# Side-chain replacements in a nanobody against 65-kDa microtubule-associated protein 5

The target is 65-kDa microtubule-associated protein 5 from Mesangiospermae, possibly a single domain of it.

Target sequence: MKELVFKRQNELEEIYRGVHMDVNSDAARQLLINLIESGDVDLSNLLSSMDDEITKAKQEALSRKDILDKVEKWKHASEEEKWLDDYEKVNLI

Starting nanobody, numbered sequentially along the chain: DVQLVESGGGLVQPGGSLRLSCAASESISSIKFLAWYRQGPGEQRELVAVITSGRVTVYADSVKGRFTISRDNAKNMVYLLMSNLRPEDTAVYYCNRLFSPPWGQGTQVTVSS

The predicted pose of the binder on its target:
Amino acid sequence: MKELVFKRQNELEEIYRGVHMDVNSDAARQLLINLIESGDVDLSNLLSSMDDEITKAKQEALSRKDILDKVEKWKHASEEEKWLDDYEKVNLI
Amino acid sequence: DVQLVESGGGLVQPGGSLRLSCAASESISSIKFLAWYRQGPGEQRELVAVITSGRVTVYADSVKGRFTISRDNAKNMVYLLMSNLRPEDTAVYYCNRLFSPPWGQGTQVTVSS
Repeated sequence: MKELVFKRQNELEEIYRGVHMDVNSDAARQLLINLIESGDVDLSNLLSSMDDEITKAKQEALSRKDILDKVEKWKHASEEEKWLDDYEKVNLI
Repeated sequence: DVQLVESGGGLVQPGGSLRLSCAASESISSIKFLAWYRQGPGEQRELVAVITSGRVTVYADSVKGRFTISRDNAKNMVYLLMSNLRPEDTAVYYCNRLFSPPWGQGTQVTVSS
């Protein structure tokens, strides 16, 4: 029961460490234990929410790197497209 | 993606009360777990309180009985009512979905005589 939650928490912590967004692991795990032991939380909903956040975390980590890469490529491509566009205007006739 | 902006921080005396607010850019009604985090001087951010879509609440032991998390889905707001504040509650407070690190600037709470 708690093992399934902590496995997902480990994955989240690893992803967020990779983008320098660490959160205190001991505090998070203690509060997750309190949430599970409350008996009022559906474990299936908790695991599903964690899986959704893992998917989002992977996308956010890729997007931060991918956005920076695309901005650099866009700058180079925009300069190239502008040169090609200016060339075509000059040589239309 | 939803943005959450914290407000309501300030300077209070020990034993005082303060209500923090968190305004969401989009509907929060479908968000199953919302949370407050805090980061004290020289410390890592820590999870302080959670509220579910069913309004079940859970708290860190250090704030249990003193803090109350609530949500207003109609207004897209999350609140943290802090009572009987102590100097160790001094921190920047953040609001976000549970399991997501706080991305925002937070709101500073300082408890000092």

All structures and effects described here are model predictions, and none has been checked by experiment.

## Ser100Met + Pro101Ala

With Ser100Met + Pro101Ala in CDR3, computed binding goes down from that of the starting nanobody. The binder's Ser100 only grazes target Tyr16 and Glu53, while Pro101 rests against target Tyr16 and Met21. The new design has no reliable pose. Methionine may be too bulky or alanine too small, but the two effects cannot be separated.

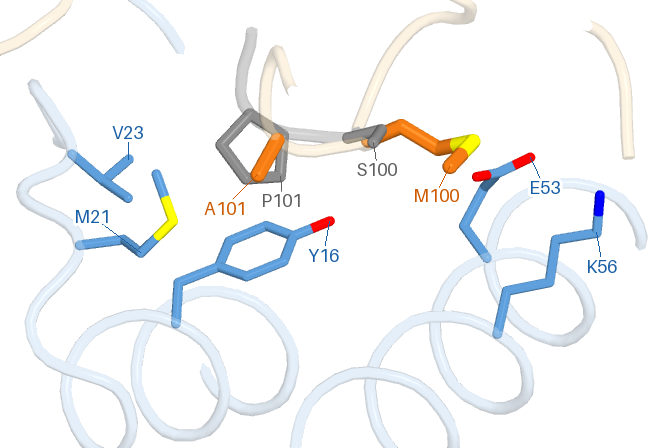
Ser100Met + Pro101Ala near target Tyr16, Met21 and Glu53, with old side chains in gray, new ones in orange and target residues in blue. The close-ups each come from a single predicted structure, whose polar contacts are dashed; only those that persist from model to model count as bonds in the text.

## Val50Ile + Pro101Val

Val50Ile + Pro101Val leaves computed binding about level. In CDR2, Ile50 adds target Leu35 to the existing contact with Leu31, and Val101 reaches target Ala57 as well as Tyr16 and Met21. The binder's Ser100 gains a hydrogen bond to target Glu53. Losses may offset these gains, since binder Tyr37, Val58 and Phe99 release target Val23, Leu31 and Leu46, respectively.

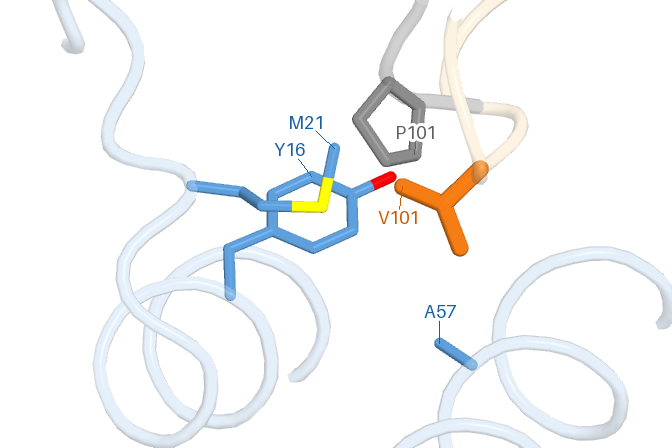
Pro101Val beside target Tyr16, Met21 and Ala57, with the old binder superimposed on the new pose.

## Val56Arg + Val58Phe

Computed binding falls with Val56Arg + Val58Phe in CDR2. Originally, Val56 touches target Asp40, and Val58 lies against the helix bearing target Leu31, Asn34 and Leu35. Arginine could in principle pair with the aspartate, but the model cannot place this design with confidence. Either larger side chain may crowd the site.

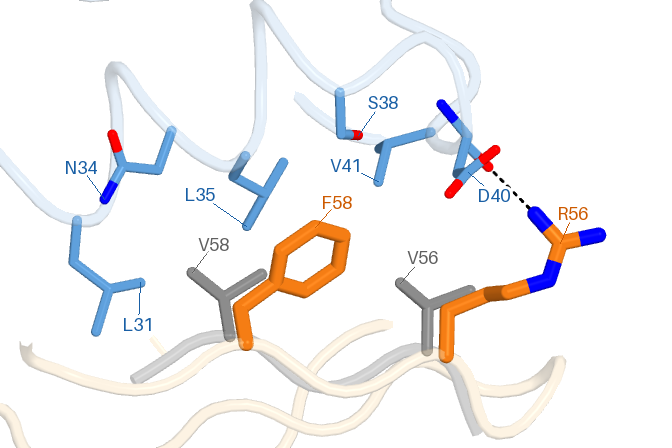
Val56Arg + Val58Phe near target Leu31, Asn34, Leu35 and Asp40.

## Tyr59Val + Leu98Tyr

For Tyr59Val + Leu98Tyr, computed binding is essentially unchanged. Position 59 in CDR2 is marginal to the interface with either residue. In CDR3, Leu98 only brushes target Leu35 and Glu53, whereas Tyr98 settles against Leu32 and Leu35. The binder's Arg45 also picks up target Val23. The contacts do not explain why this extra packing brings no net gain.

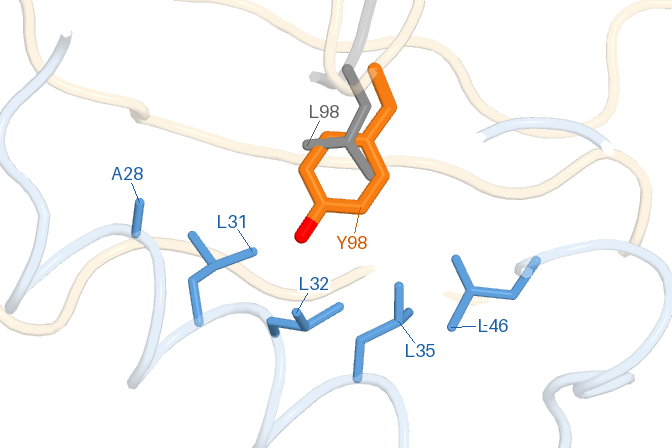
Leu98Tyr among target Leu31, Leu32, Leu35 and Leu46.

## Lys32Gln + Phe33Asp

Lys32Gln + Phe33Asp in CDR1 sends computed binding sharply down. Lys32 makes little contact, but Phe33 covers target Leu35, Val41, Asn45, Leu46 and Ser49. No dependable pose remains. The aspartate is the likelier cause, because it removes an aromatic ring and brings a charge to a largely nonpolar patch.

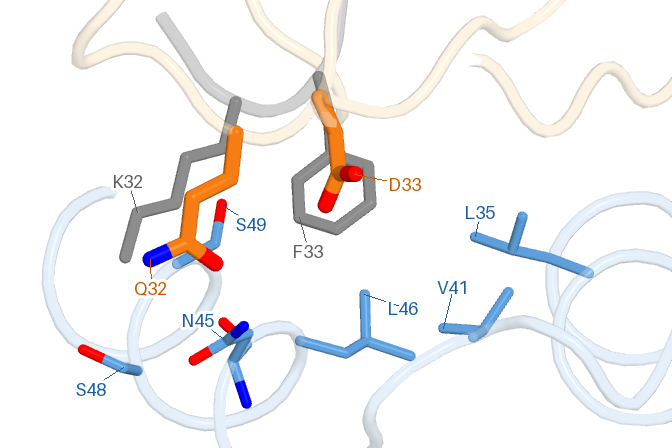
Lys32Gln + Phe33Asp facing target Leu35, Val41, Asn45, Leu46 and Ser49.

## Arg97Ser + Leu98Phe

A large drop in computed binding follows Arg97Ser + Leu98Phe, and the pose becomes uncertain. Arg97 in CDR3 forms a salt bridge with target Glu53, despite the like charge of target Lys56 nearby, and serine cannot preserve it. Because an aromatic residue was tolerated at position 98 earlier, the lost bridge is the more plausible explanation, although it is not tested alone.

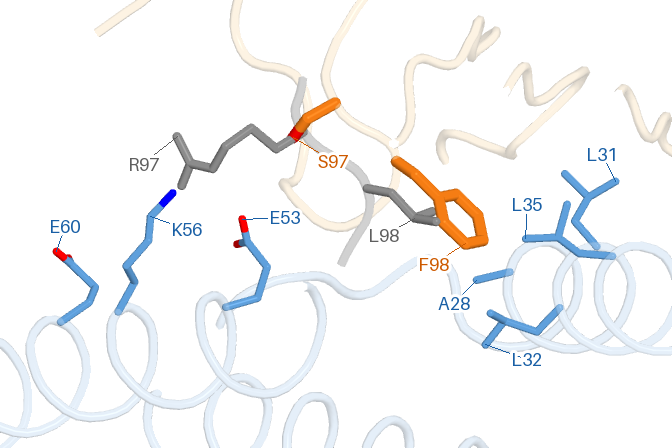
Arg97Ser + Leu98Phe near target Leu32, Leu35, Glu53 and Lys56.

## Pro101Met

Computed binding holds steady with Pro101Met. Methionine keeps the contacts with target Tyr16 and Met21 and extends to Ala57 and Glu60. In the binder's framework, Gln44 meets target Asp22 and Val23, and Arg45 adds a backbone hydrogen bond to Asp22, while Tyr37 loses Val23. There is evidently room for a longer side chain, though its flexibility may cancel the benefit.

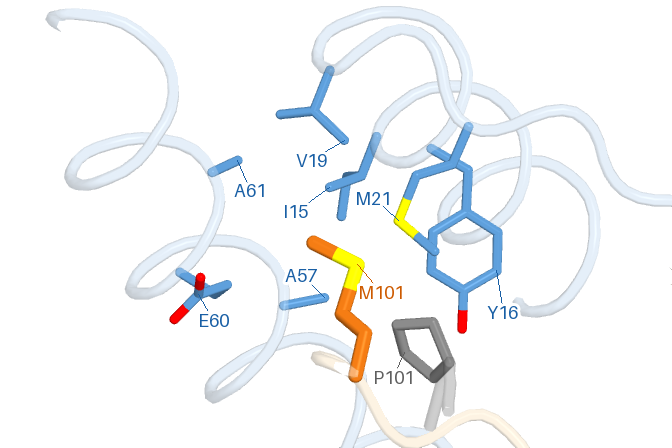
Pro101Met beside target Tyr16, Met21, Ala57 and Glu60, with the old binder superimposed on the new pose.

## Val58Lys

Val58Lys lowers computed binding. Lysine still lies against target Asn34 and Leu35 but loses the contact that valine makes with Leu31. A compact nonpolar side chain probably suits this leucine-rich helix face better than a long, charged one.

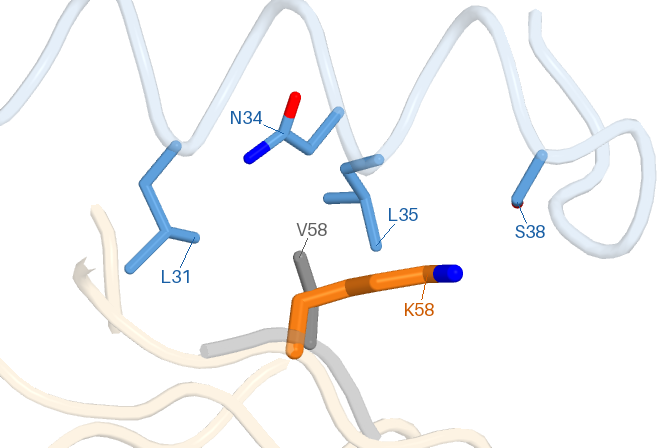
Val58Lys against target Leu31, Asn34 and Leu35.

## Leu98Met + Pro101Ile

Computed binding goes up with Leu98Met + Pro101Ile, and this design replaces the starting nanobody as the running best. Met98 turns a glancing contact with target Leu35 into proper packing. Ile101 retains target Tyr16 and Met21 and adds Val19, Ala57 and Glu60. Binder Gln44 and Arg45 engage more of the target loop at Asp22 and Val23, although binder Tyr37 and Trp103 lose target Val23 and Met21, respectively.

Isoleucine reaches Val19, which neither valine nor methionine packed against, so its shape may fit this hydrophobic patch more fully. The gain nevertheless belongs to the pair.

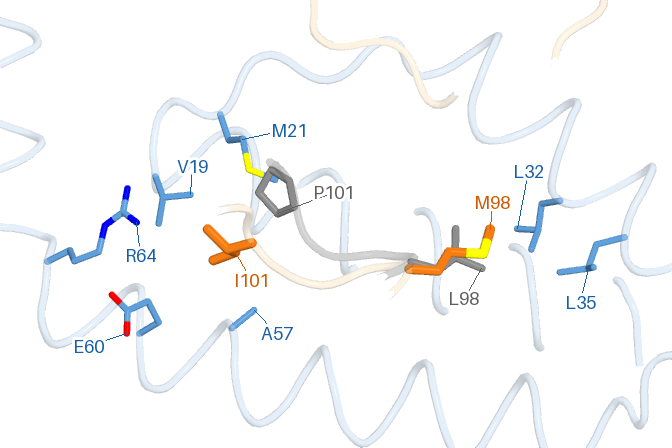
Leu98Met + Pro101Ile among target Val19, Met21, Leu35, Ala57 and Glu60.

## Phe99Tyr

Against the new running best, Phe99Tyr brings computed binding down. Phe99 in CDR3 sits among target Leu12, Leu32, Leu46, Met50 and Glu53, with a backbone hydrogen bond to Tyr16. Tyrosine keeps that bond and adds one to target Gln9, but no longer packs against Leu32 or Leu46. Elsewhere, binder Val50 gains target Leu31 and binder Trp103 loses target Arg64. Accommodating the hydroxyl seems to cost more in hydrophobic packing than the new bond returns.

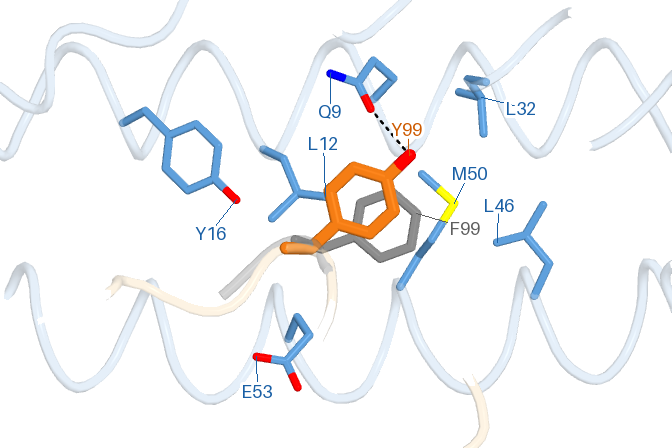
Phe99Tyr surrounded by target Gln9, Leu12, Tyr16, Leu32, Leu46 and Met50.

## Phe33Lys + Thr52Ile

With Phe33Lys + Thr52Ile, computed binding falls steeply. The running best uses Phe33 to cover target Leu35, Val41, Leu46 and Ser49, while Thr52 in CDR2 scarcely reaches Leu35 and Val41. No credible pose emerges for the new design. Together with the aspartate result, this suggests that the patch disfavors charge of either sign, though Ile52 may contribute.

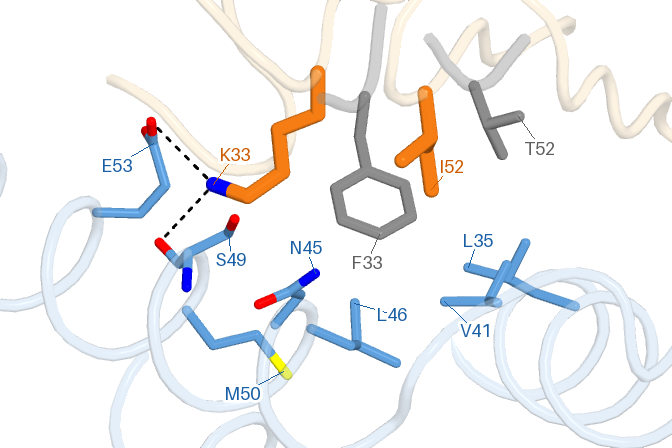
Phe33Lys + Thr52Ile near target Leu35, Val41, Leu46 and Ser49.

## Phe33Val + Val58Leu

Phe33Val + Val58Leu reduces computed binding. Val33 retains only a faint contact with target Leu35, and Leu58 keeps Asn34 and Leu35 but loses Leu31. Binder Thr52 now meets target Val41 and binder Ser100 bonds to target Glu53, while binder Pro102 leaves target Met21. Position 33 appears to need size as well as hydrophobicity, although the replacement at 58 may share the cost.

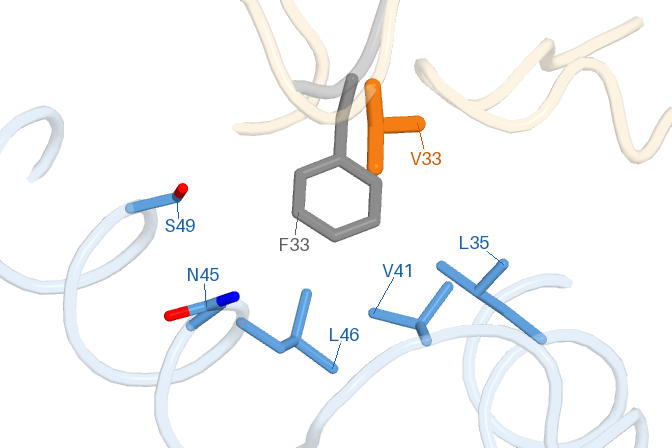
Phe33Val facing target Leu35, Val41, Leu46 and Ser49.

## Tyr59Asn

Tyr59Asn makes no appreciable difference to computed binding. Both side chains merely skim target Leu31 and Asn34, and the one gain is a contact between binder Val50 and target Leu31. As with valine earlier, the interface seems indifferent to this peripheral position.

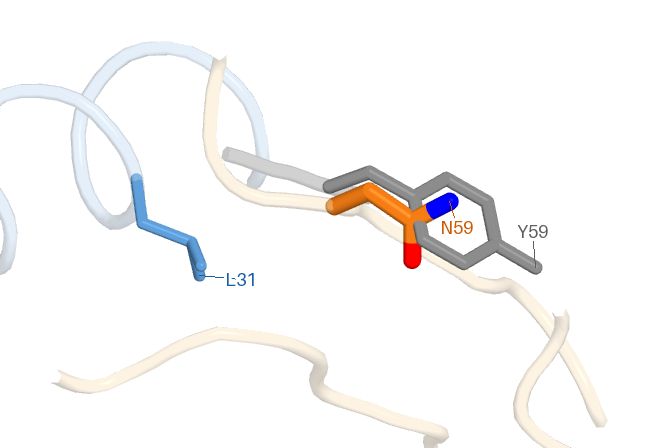
Tyr59Asn near target Leu31.

## Lys32Ser + Val50Ile

Computed binding stays about the same with Lys32Ser + Val50Ile. In the running best, Lys32 both packs against target Asn45 and hydrogen-bonds to it, and serine keeps only the bond. Ile50 trades valine's contact with target Leu35 for one with Leu31. These look like nearly equivalent exchanges, and neither is carried forward.

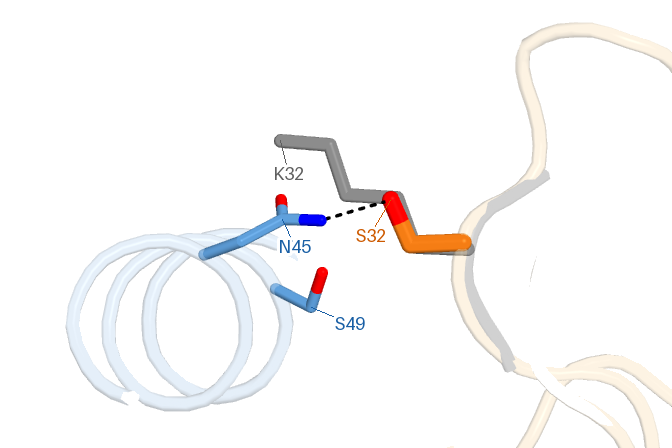
Lys32Ser near target Asn45 and Ser49.

## Lys32Asn + Phe33Tyr

Lys32Asn + Phe33Tyr raises computed binding and becomes the running best. Asn32 gives up the hydrogen bond to target Asn45 and makes little contact. Tyr33 preserves the ring's packing on target Leu35, Val41, Leu46 and Ser49, and binder Trp103 regains target Met21. These contacts do not clearly account for the gain. A hydroxyl may suit the polar rim of this patch, but neither replacement is tested alone.

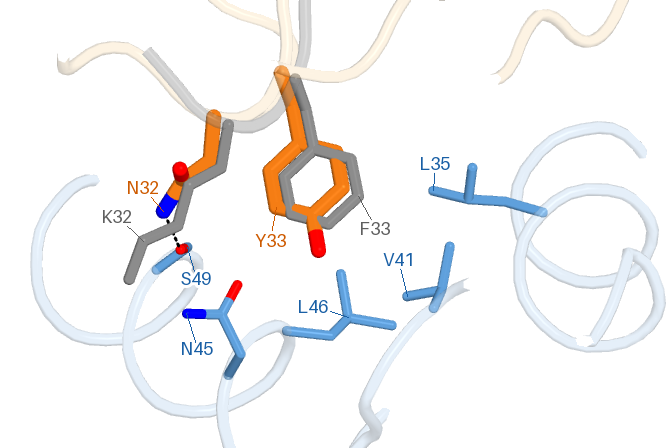
Lys32Asn + Phe33Tyr beside target Leu35, Val41, Asn45, Leu46 and Ser49.

## Ser100Ala

Computed binding rises with Ser100Ala, which is carried forward. The backbone hydrogen bond to target Tyr16 persists, and binder Arg45 loses its packing on target Val23, so the contacts offer no direct explanation. One possibility is that alanine avoids burying an unpaired hydroxyl while remaining much smaller than the methionine tried earlier.

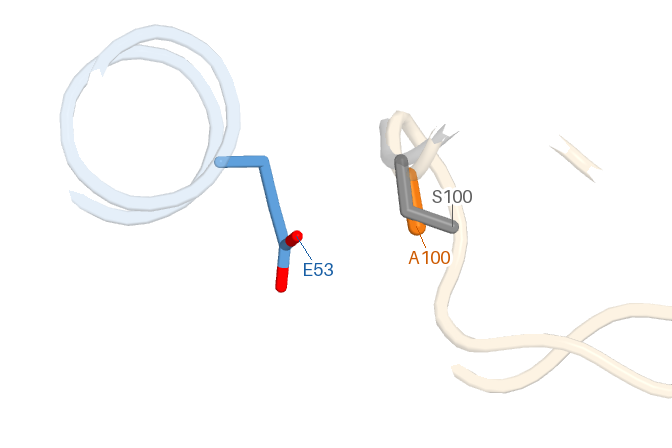
Ser100Ala near target Glu53.

## The resulting nanobody

The best design overall carries Lys32Asn + Phe33Tyr + Leu98Met + Ser100Ala + Pro101Ile. Its computed binding is far above that of the starting nanobody, and its interface is predicted with confidence.

Final sequence: DVQLVESGGGLVQPGGSLRLSCAASESISSINYLAWYRQGPGEQRELVAVITSGRVTVYADSVKGRFTISRDNAKNMVYLLMSNLRPEDTAVYYCNRMFAIPWGQGTQVTVSS

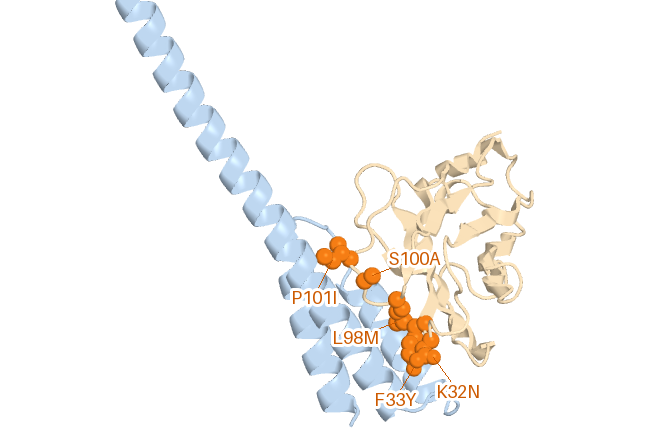
The whole final complex, with the target in pale blue, the binder in pale orange and the side chains that differ from the start as orange spheres.

## What the target asks of a binder

The predictions favor aromatic side chains on two hydrophobic sites. Binder position 33 needs a ring over target Leu35, Val41 and Leu46, and in the final design tyrosine also hydrogen-bonds to Asn45. Position 99 prefers phenylalanine among target Leu12, Leu32, Leu46 and Met50.

The rest of CDR3 does best with Arg97 paired to target Glu53, Met98 against Leu32 and Leu35, a small alanine at 100, and Ile101 across Ile15, Tyr16, Val19, Met21 and Ala57. In CDR2, valine is favored at 58, while position 59 tolerates varied residues and position 50 accepts valine or isoleucine. Framework contacts are also worth preserving, although they were not varied: binder Gln44 and Arg45 hydrogen-bond to target Asp22 and Asn24, Leu47 covers target Ala28 and Leu31, and Trp103 lies against target Val19, Met21, Glu60 and Arg64.

The predictions argue against lysine at 58 and tyrosine at 99. On the evidence of paired replacements, they also disfavor a charged or small residue at 33, removal of Arg97, and enlarging positions 56 and 58 together. An added contact or hydrogen bond is no assurance of better computed binding, especially when it displaces existing hydrophobic packing.